Engineer: The target is an SRPBCC family protein from Micrococcales, with this sequence: MGHHLELVQHINAPVEAVWRVLTDIPGSARTLSSITRVEIMTPGDYAEGFRWRETRKMMGKEATEEMWVADVDAPTSTTVKAHSGGADYTTRFTLAPTDGGTRLTMFFGAEMENPGTFAKVMLALFGKLGLNITRKQMARDLAEIAAKAEGRDPAAA

The starting design is an 82-residue minibinder: DDDEFRRDLKALFKLFRRLYNFQYDNDDDDDDDDDDDDDEKAAEMIEEMRDALRRLARKYPKFAPEFRDADAALKAILGIPQ

Structure prediction before any mutation:
Amino acid sequence: MGHHLELVQHINAPVEAVWRVLTDIPGSARTLSSITRVEIMTPGDYAEGFRWRETRKMMGKEATEEMWVADVDAPTSTTVKAHSGGADYTTRFTLAPTDGGTRLTMFFGAEMENPGTFAKVMLALFGKLGLNITRKQMARDLAEIAAKAEGRDPAAA
Amino acid sequence: DDDEFRRDLKALFKLFRRLYNFQYDNDDDDDDDDDDDDDEKAAEMIEEMRDALRRLARKYPKFAPEFRDADAALKAILGIPQ
């Protein structure tokens, strides 16, 4: 069992520009302020099976996670997965054109299989706190993606 | 032995109560646009709890699976989107 979030960001740029920002994994450390390092692990372009290590600094702590692309329907949707600490993580982006831009939907979910009693208590007591913290980080990421896609400096977002 | 385990569990539950009370005291009191300091404090408290759980898992191998599962749950709660 686990938790999930979904946020929507309107971006004043065409779908193809947004898609280019999302799939430029080597450049993501310049787009997302929380990413400090990216190490590409597979040859070739962004497609199913593309895999990288990503180091993020959040709240004074660094963590490195290995991520891979699980599904791509360019330029409309992409799913990225990770597995760490007994949990499976899913991030999915969905892009829809709008009048004057793109609606970007970001889904994030984390799932634990067969959590024990203490784990269930942690999820019950602190799950809302975790969702609030994650939502704020997702909103920052989306604002930085929007800025980059719109031709602005993501640091100004 | 039993007394020490009991003291260790009591200390762990004090950390749980502190984080729970911190969360409750800060829940929707003000606008949440500038709560980064509170988020950092909550994350630090979660990491303190994770440290305690990992220490207890090493100290009490018989109960290690439960302590390790709780640590994993706290990590998942602070999951980082891509």

How does it sit on the target?

Analyst: All structures and binding outcomes here are computed predictions, not measurements. The binder lays three helices against a hydrophobic, helical stretch of the target. Binder F16, L19, Y20, A70, L74 and I77 cover target F118, M122, L123, L125, F126 and L129. Binder D35 and D39 form salt bridges with target K136, and binder K75 pairs with target E65. The binder's tail reaches the target's sheet around F108.

Engineer: What does M49W/I77N do?

Analyst: It is predicted to impair binding severely. Binder M49 and I77 both rest on target F126, with I77 also against L123, and the changed design has no reliable pose. Polar asparagine probably suits that greasy patch poorly, though the bulky tryptophan may contribute.

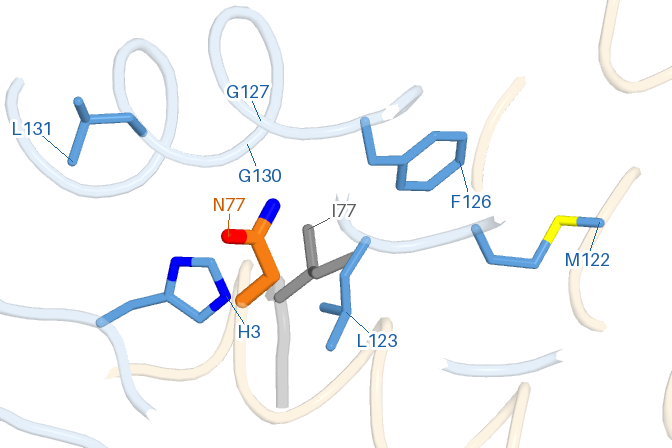
I77N near target L123, F126 and G130, with the old side chain gray, the new one orange and target residues blue. Here and below, any dashes link polar atoms that lie close in one sampled model; a bond that most other predictions lack is treated as absent in the text.

Engineer: And E47R/A73W?

Analyst: That design is expected to be a weaker binder. Binder E47 lies against target K61, and binder A73 against target A119 and L123. Charge repulsion or crowding is plausible, but the new placement is too uncertain to tell.

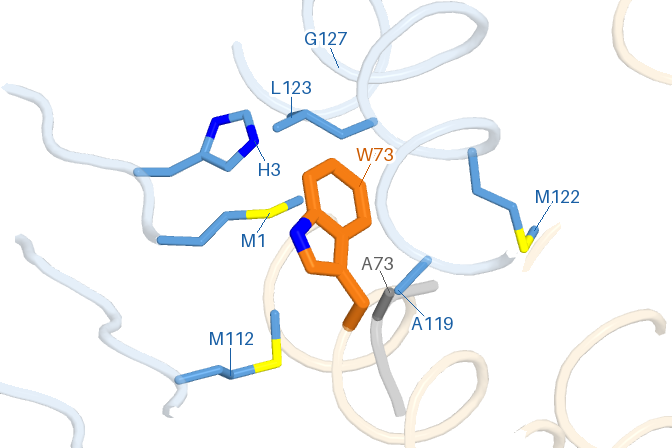
A73W beside target M112, A119 and L123.

Engineer: How does A42D/A70I fare?

Analyst: The calculation strongly disfavors it and finds no dependable pose. Binder A42 originally touches target L129, and binder A70 touches target F118. A charge beside leucine and extra bulk beside the ring could each be costly.

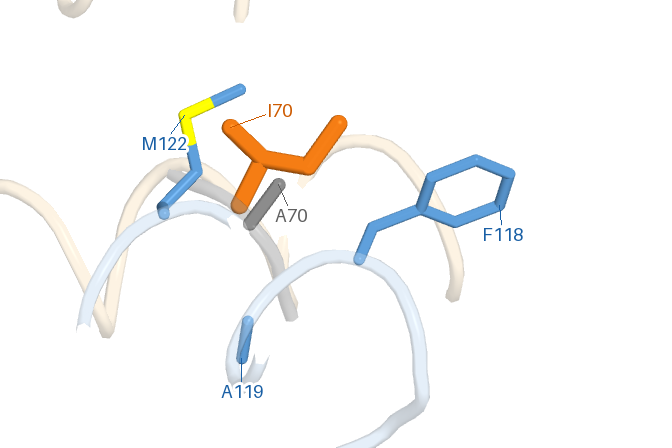
A70I with target F118, A119 and M122.

Engineer: What about A70H/A72R?

Analyst: It is expected to reduce affinity sharply. Binder A70 sits on target F118, whereas binder A72 only grazes target G85 and M112. Crowding at position 70 is again a suspect, though no trustworthy pose is available to confirm it.

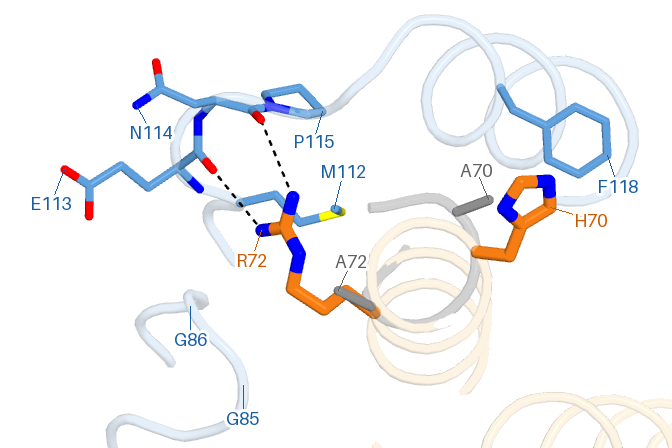
A70H/A72R near target G85, M112 and F118.

Engineer: What comes of F13I/D27V?

Analyst: Predicted binding is about the same, so the starting sequence remains the working design. Binder position 13 gives up a faint contact with target F118, while V27 brushes target L129 and N132. The salt bridge from binder D35 to target K136 disappears without evident net cost.

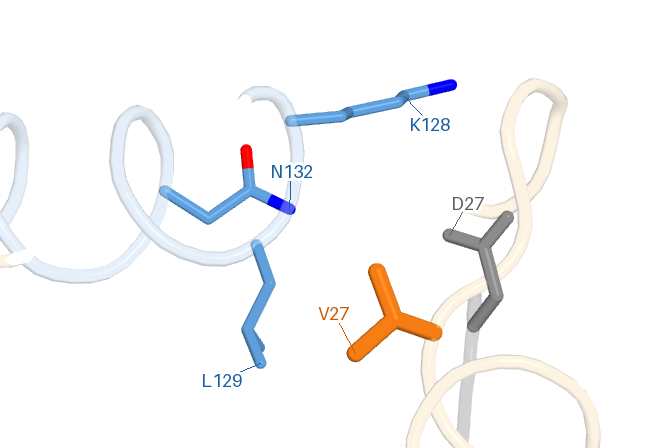
D27V beside target K128, L129 and N132.

Engineer: And K75R/I77V?

Analyst: This pair is expected to hurt. Binder K75 bonds to target E65 and S84, and binder I77 fills the surface around target L123 and F126. Both changes are conservative, and without a credible new pose the contacts do not explain the loss.

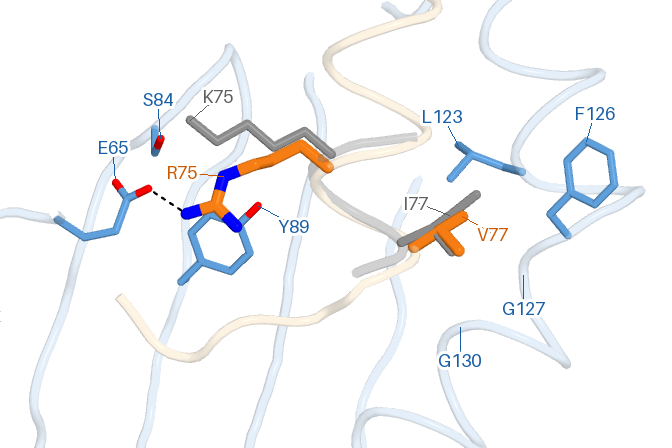
K75R/I77V with target E65, S84, L123 and F126.

Engineer: What happens with A73R/L74K?

Analyst: Expected affinity hardly moves, and the pair is not kept. Binder R73 leaves target A119 and L123 to hydrogen-bond with the backbone of target G86 and E113, while binder K74 loses the leucine's contact with target M122. The whole binder shifts, gaining contacts through F13, F16 and R17 and losing others through L19 and Y20, which may balance out.

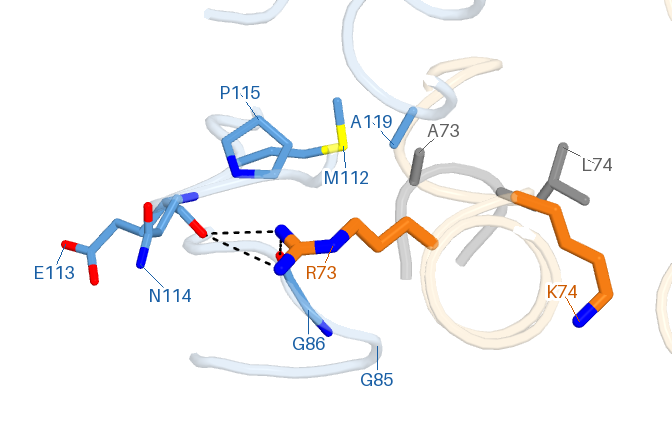
A73R/L74K near target G86, M112, E113 and P115.

Engineer: How about F16L/D69V?

Analyst: It is disfavored by the calculation, which cannot place the binder with confidence. Binder F16 originally covers target M122, and binder D69 hydrogen-bonds to the backbone of target G116. A valine side chain cannot make that bond, though losing the aromatic ring may also matter.

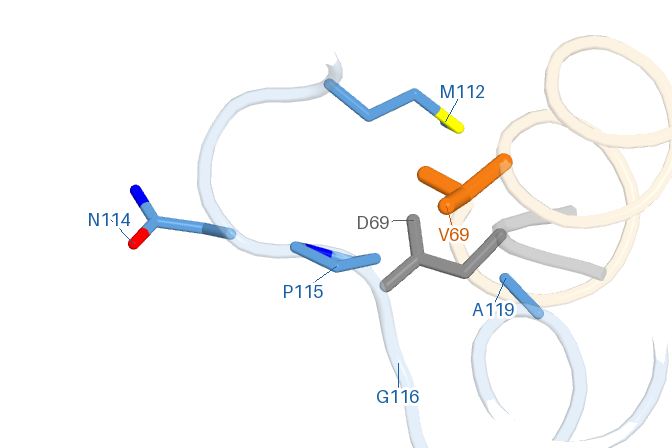
D69V beside target P115, G116 and A119.

Engineer: What is the effect of D32E/I77F?

Analyst: The calculation is essentially indifferent, and the working design stays. Binder position 32 has no lasting target contact either way. Binder F77 keeps target L123 but trades F126 for neighbors such as H3, A110 and M112, suggesting that this region accepts different hydrophobic shapes.

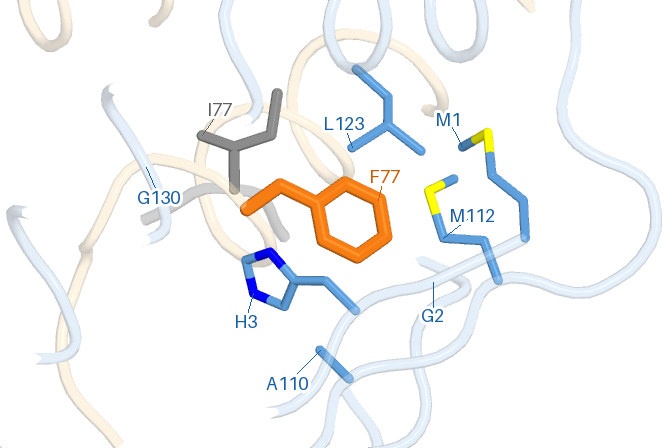
I77F among target H3, A110, M112 and L123.

Engineer: What does A70V/A76E do?

Analyst: This design is expected to be a much weaker binder, and its placement is unresolved. Binder A70 rests on target F118, and binder A76 lightly touches target A87, Y89 and A110. Valine may crowd the phenylalanine, while glutamate would bring a charge into largely nonpolar surroundings. Either could account for the loss.

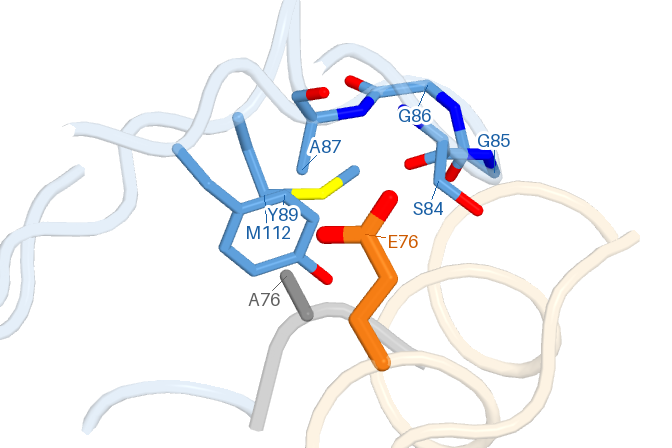
A76E near target A87, Y89 and M112.

Engineer: And D34S/G79A?

Analyst: It is predicted to improve binding and becomes the working design. Binder S34 hydrogen-bonds to target K136, where D34 has no steady partner, although binder D35 loses its salt bridge there. Binder A79 settles against target Y89 and F108, which glycine only skims, and its backbone bonds to target T134. The methyl group plausibly fills a gap by the rings, but either change could supply the gain.

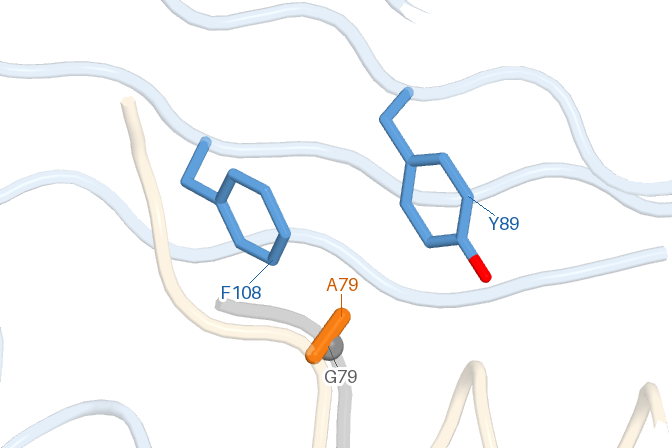
G79A beside target Y89 and F108.

Engineer: How does F13P/E40P fare?

Analyst: It is expected to hurt badly, leaving no convincing pose. In the working design, binder F13 touches target F118 and binder E40 lies against target M59. Both binder residues are in helices, where proline lacks a backbone hydrogen-bond donor, so the damage may come from distorting the binder itself.

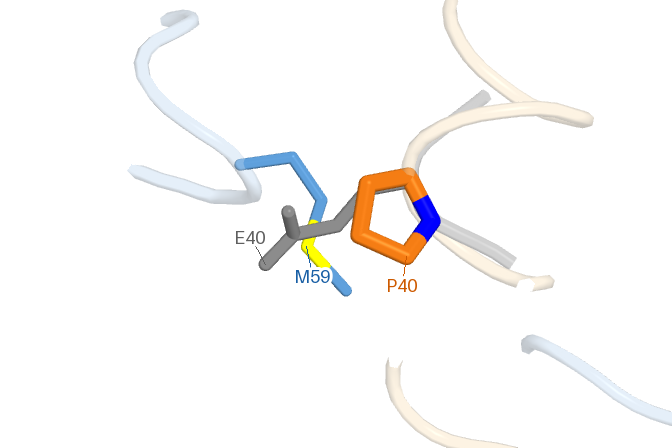
E40P beside target M59.

Engineer: What about D39E/K75Q?

Analyst: The pair is expected to reduce affinity. Binder E39 still touches target I133 and K136 but loses the aspartate's salt bridge to K136. Binder Q75 hydrogen-bonds to target E65 and S84, yet being neutral it cannot keep the lysine's salt bridge to E65. Binder A43 also leaves target M59. The two missing charge pairs are a likely cause, though their shares cannot be separated.

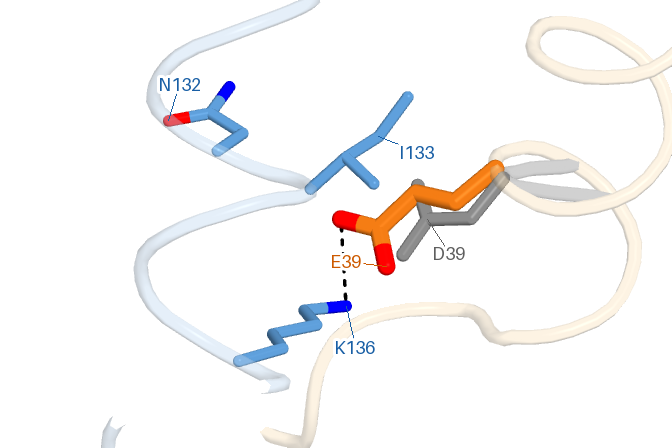
D39E with target N132, I133 and K136.

Engineer: And D69Q/P81F?

Analyst: The calculation disfavors it. Binder P81 nestles among target M106, F108 and M138 with a backbone bond to target R56, whereas F81 lies on target I133 instead. Binder A79 loses its bond to target T134, and binder I80 leaves target R56 and M58. Binder Q69 keeps the bond to the backbone of target G116 and adds one to N114, so the dislodged tail looks the likelier cause.

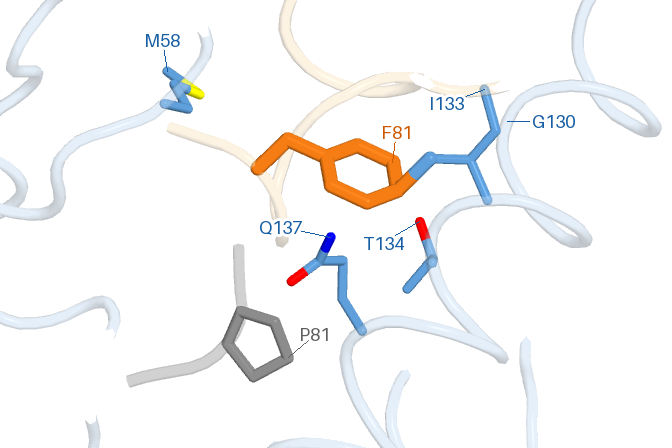
P81F near target M58, I133 and T134, with the old binder laid onto the new pose.

Engineer: What comes of A73G/A76V?

Analyst: It is expected to enhance affinity, and both changes join the working design. Binder G73 only skims target M112, A119 and L123, which alanine contacts directly. Binder V76 takes up M112 and L123, giving up the contact with target Y89 and a backbone bond to target H3. Binder D69 gains bonds to the backbone of target T117 and F118, while binder E66, A72 and L78 each lose a contact. Shrinking one side chain while enlarging another a turn away may let the helix seat better.

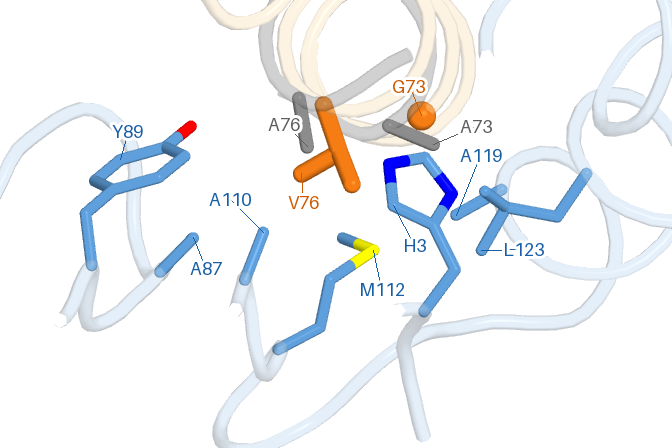
A73G/A76V among target Y89, M112, A119 and L123.

Engineer: How about Y20F/G73S?

Analyst: That design is predicted to impair binding. Binder F20 keeps target F126 but loses the tyrosine's contact with L125. Binder S73 presses on target M112 and A119, and although binder V76 gains a backbone bond to target H3, binder D69 loses its bond to target T117. Serine may nudge the helix out of place, but the change at position 20 could matter too.

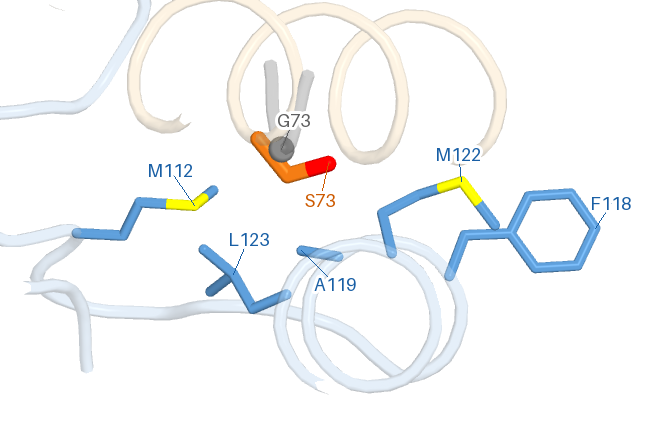
G73S beside target M112, A119 and L123.

Engineer: What happens with A72L/I77V?

Analyst: It is favored by the calculation and becomes the working design. Binder L72 lies against target G86 and M112, in an area that alanine barely reaches. Binder V77 keeps target L123 and F126 while releasing M122. Binder K75 gains contact with target Y89 and binder V76 bonds through its backbone to target H3, though binder I80 leaves target R56. The added hydrophobic coverage plausibly helps. I77V also appears in the disfavored K75R/I77V, so either arginine is the problem there or valine's effect depends on its neighbors.

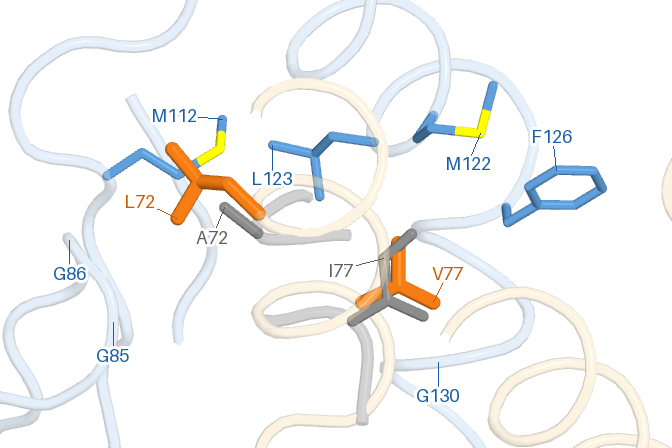
A72L/I77V with target G86, M112, L123 and F126.

Engineer: And D69Y/A70W?

Analyst: A far weaker binder is expected. Binder D69 hydrogen-bonds to the backbone of target G116, T117, F118 and A119, at the start of a helix, where exposed amide groups suit a carboxylate. Binder Y69 abandons those bonds for target M112, N114 and P115. Binder W70 does rest on target F118, but binder E66 leaves that ring, and binder K75 loses packing against target S84 and G85. Losing the helix cap probably hurts, and the tryptophan's bulk may add to it.

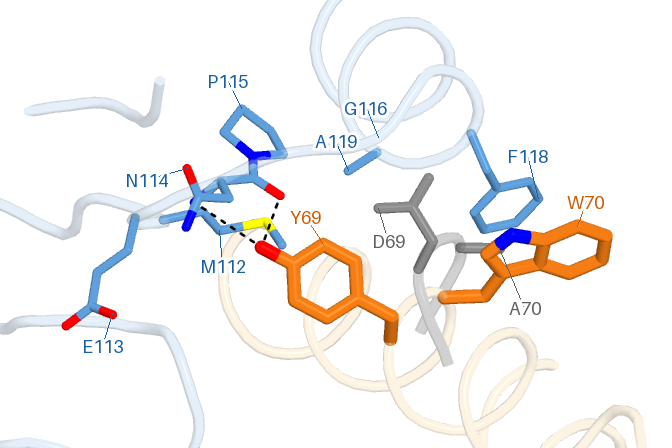
D69Y/A70W near target N114, P115, G116 and F118.

Engineer: Which design comes out best overall?

Analyst: The one carrying D34S/A72L/A73G/A76V/I77V/G79A, which is predicted to bind far better than the start and has a confidently modelled interface. Its sequence is: DDDEFRRDLKALFKLFRRLYNFQYDNDDDDDDDSDDDDDEKAAEMIEEMRDALRRLARKYPKFAPEFRDADLGLKVVLAIPQ

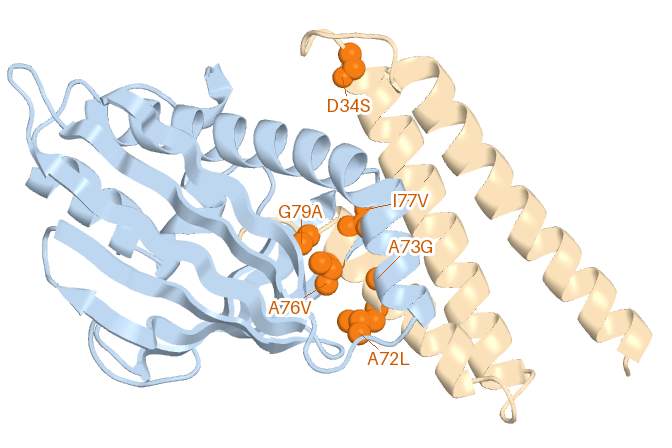
The whole final complex, with the target pale blue, the binder pale orange and the side chains that differ from the start as orange spheres.

Engineer: So what does this target want from a binder?

Analyst: The predictions favor hydrophobic coverage of target M122, L123, L125 and F126, supplied by binder F16, L19, Y20, L74 and V77. They also favor nonpolar side chains at binder 72 and 76 against target M112, combined with small residues at 70 and 73. In the tail, compact A79 and P81 fit against the target's sheet around F108.

Around that core, the favored polar contacts are binder D69 capping the target helix at T117, binder K75 pairing with target E65, and binder S34 and D39 holding target K136.

Every change comes paired with another, so conclusions about single positions remain inferences. Still, the predictions disfavor designs that enlarge binder A70, replace D69 or K75, put glutamate at 76 or asparagine at 77, swap P81 for a bulky ring, or bring proline into the helices.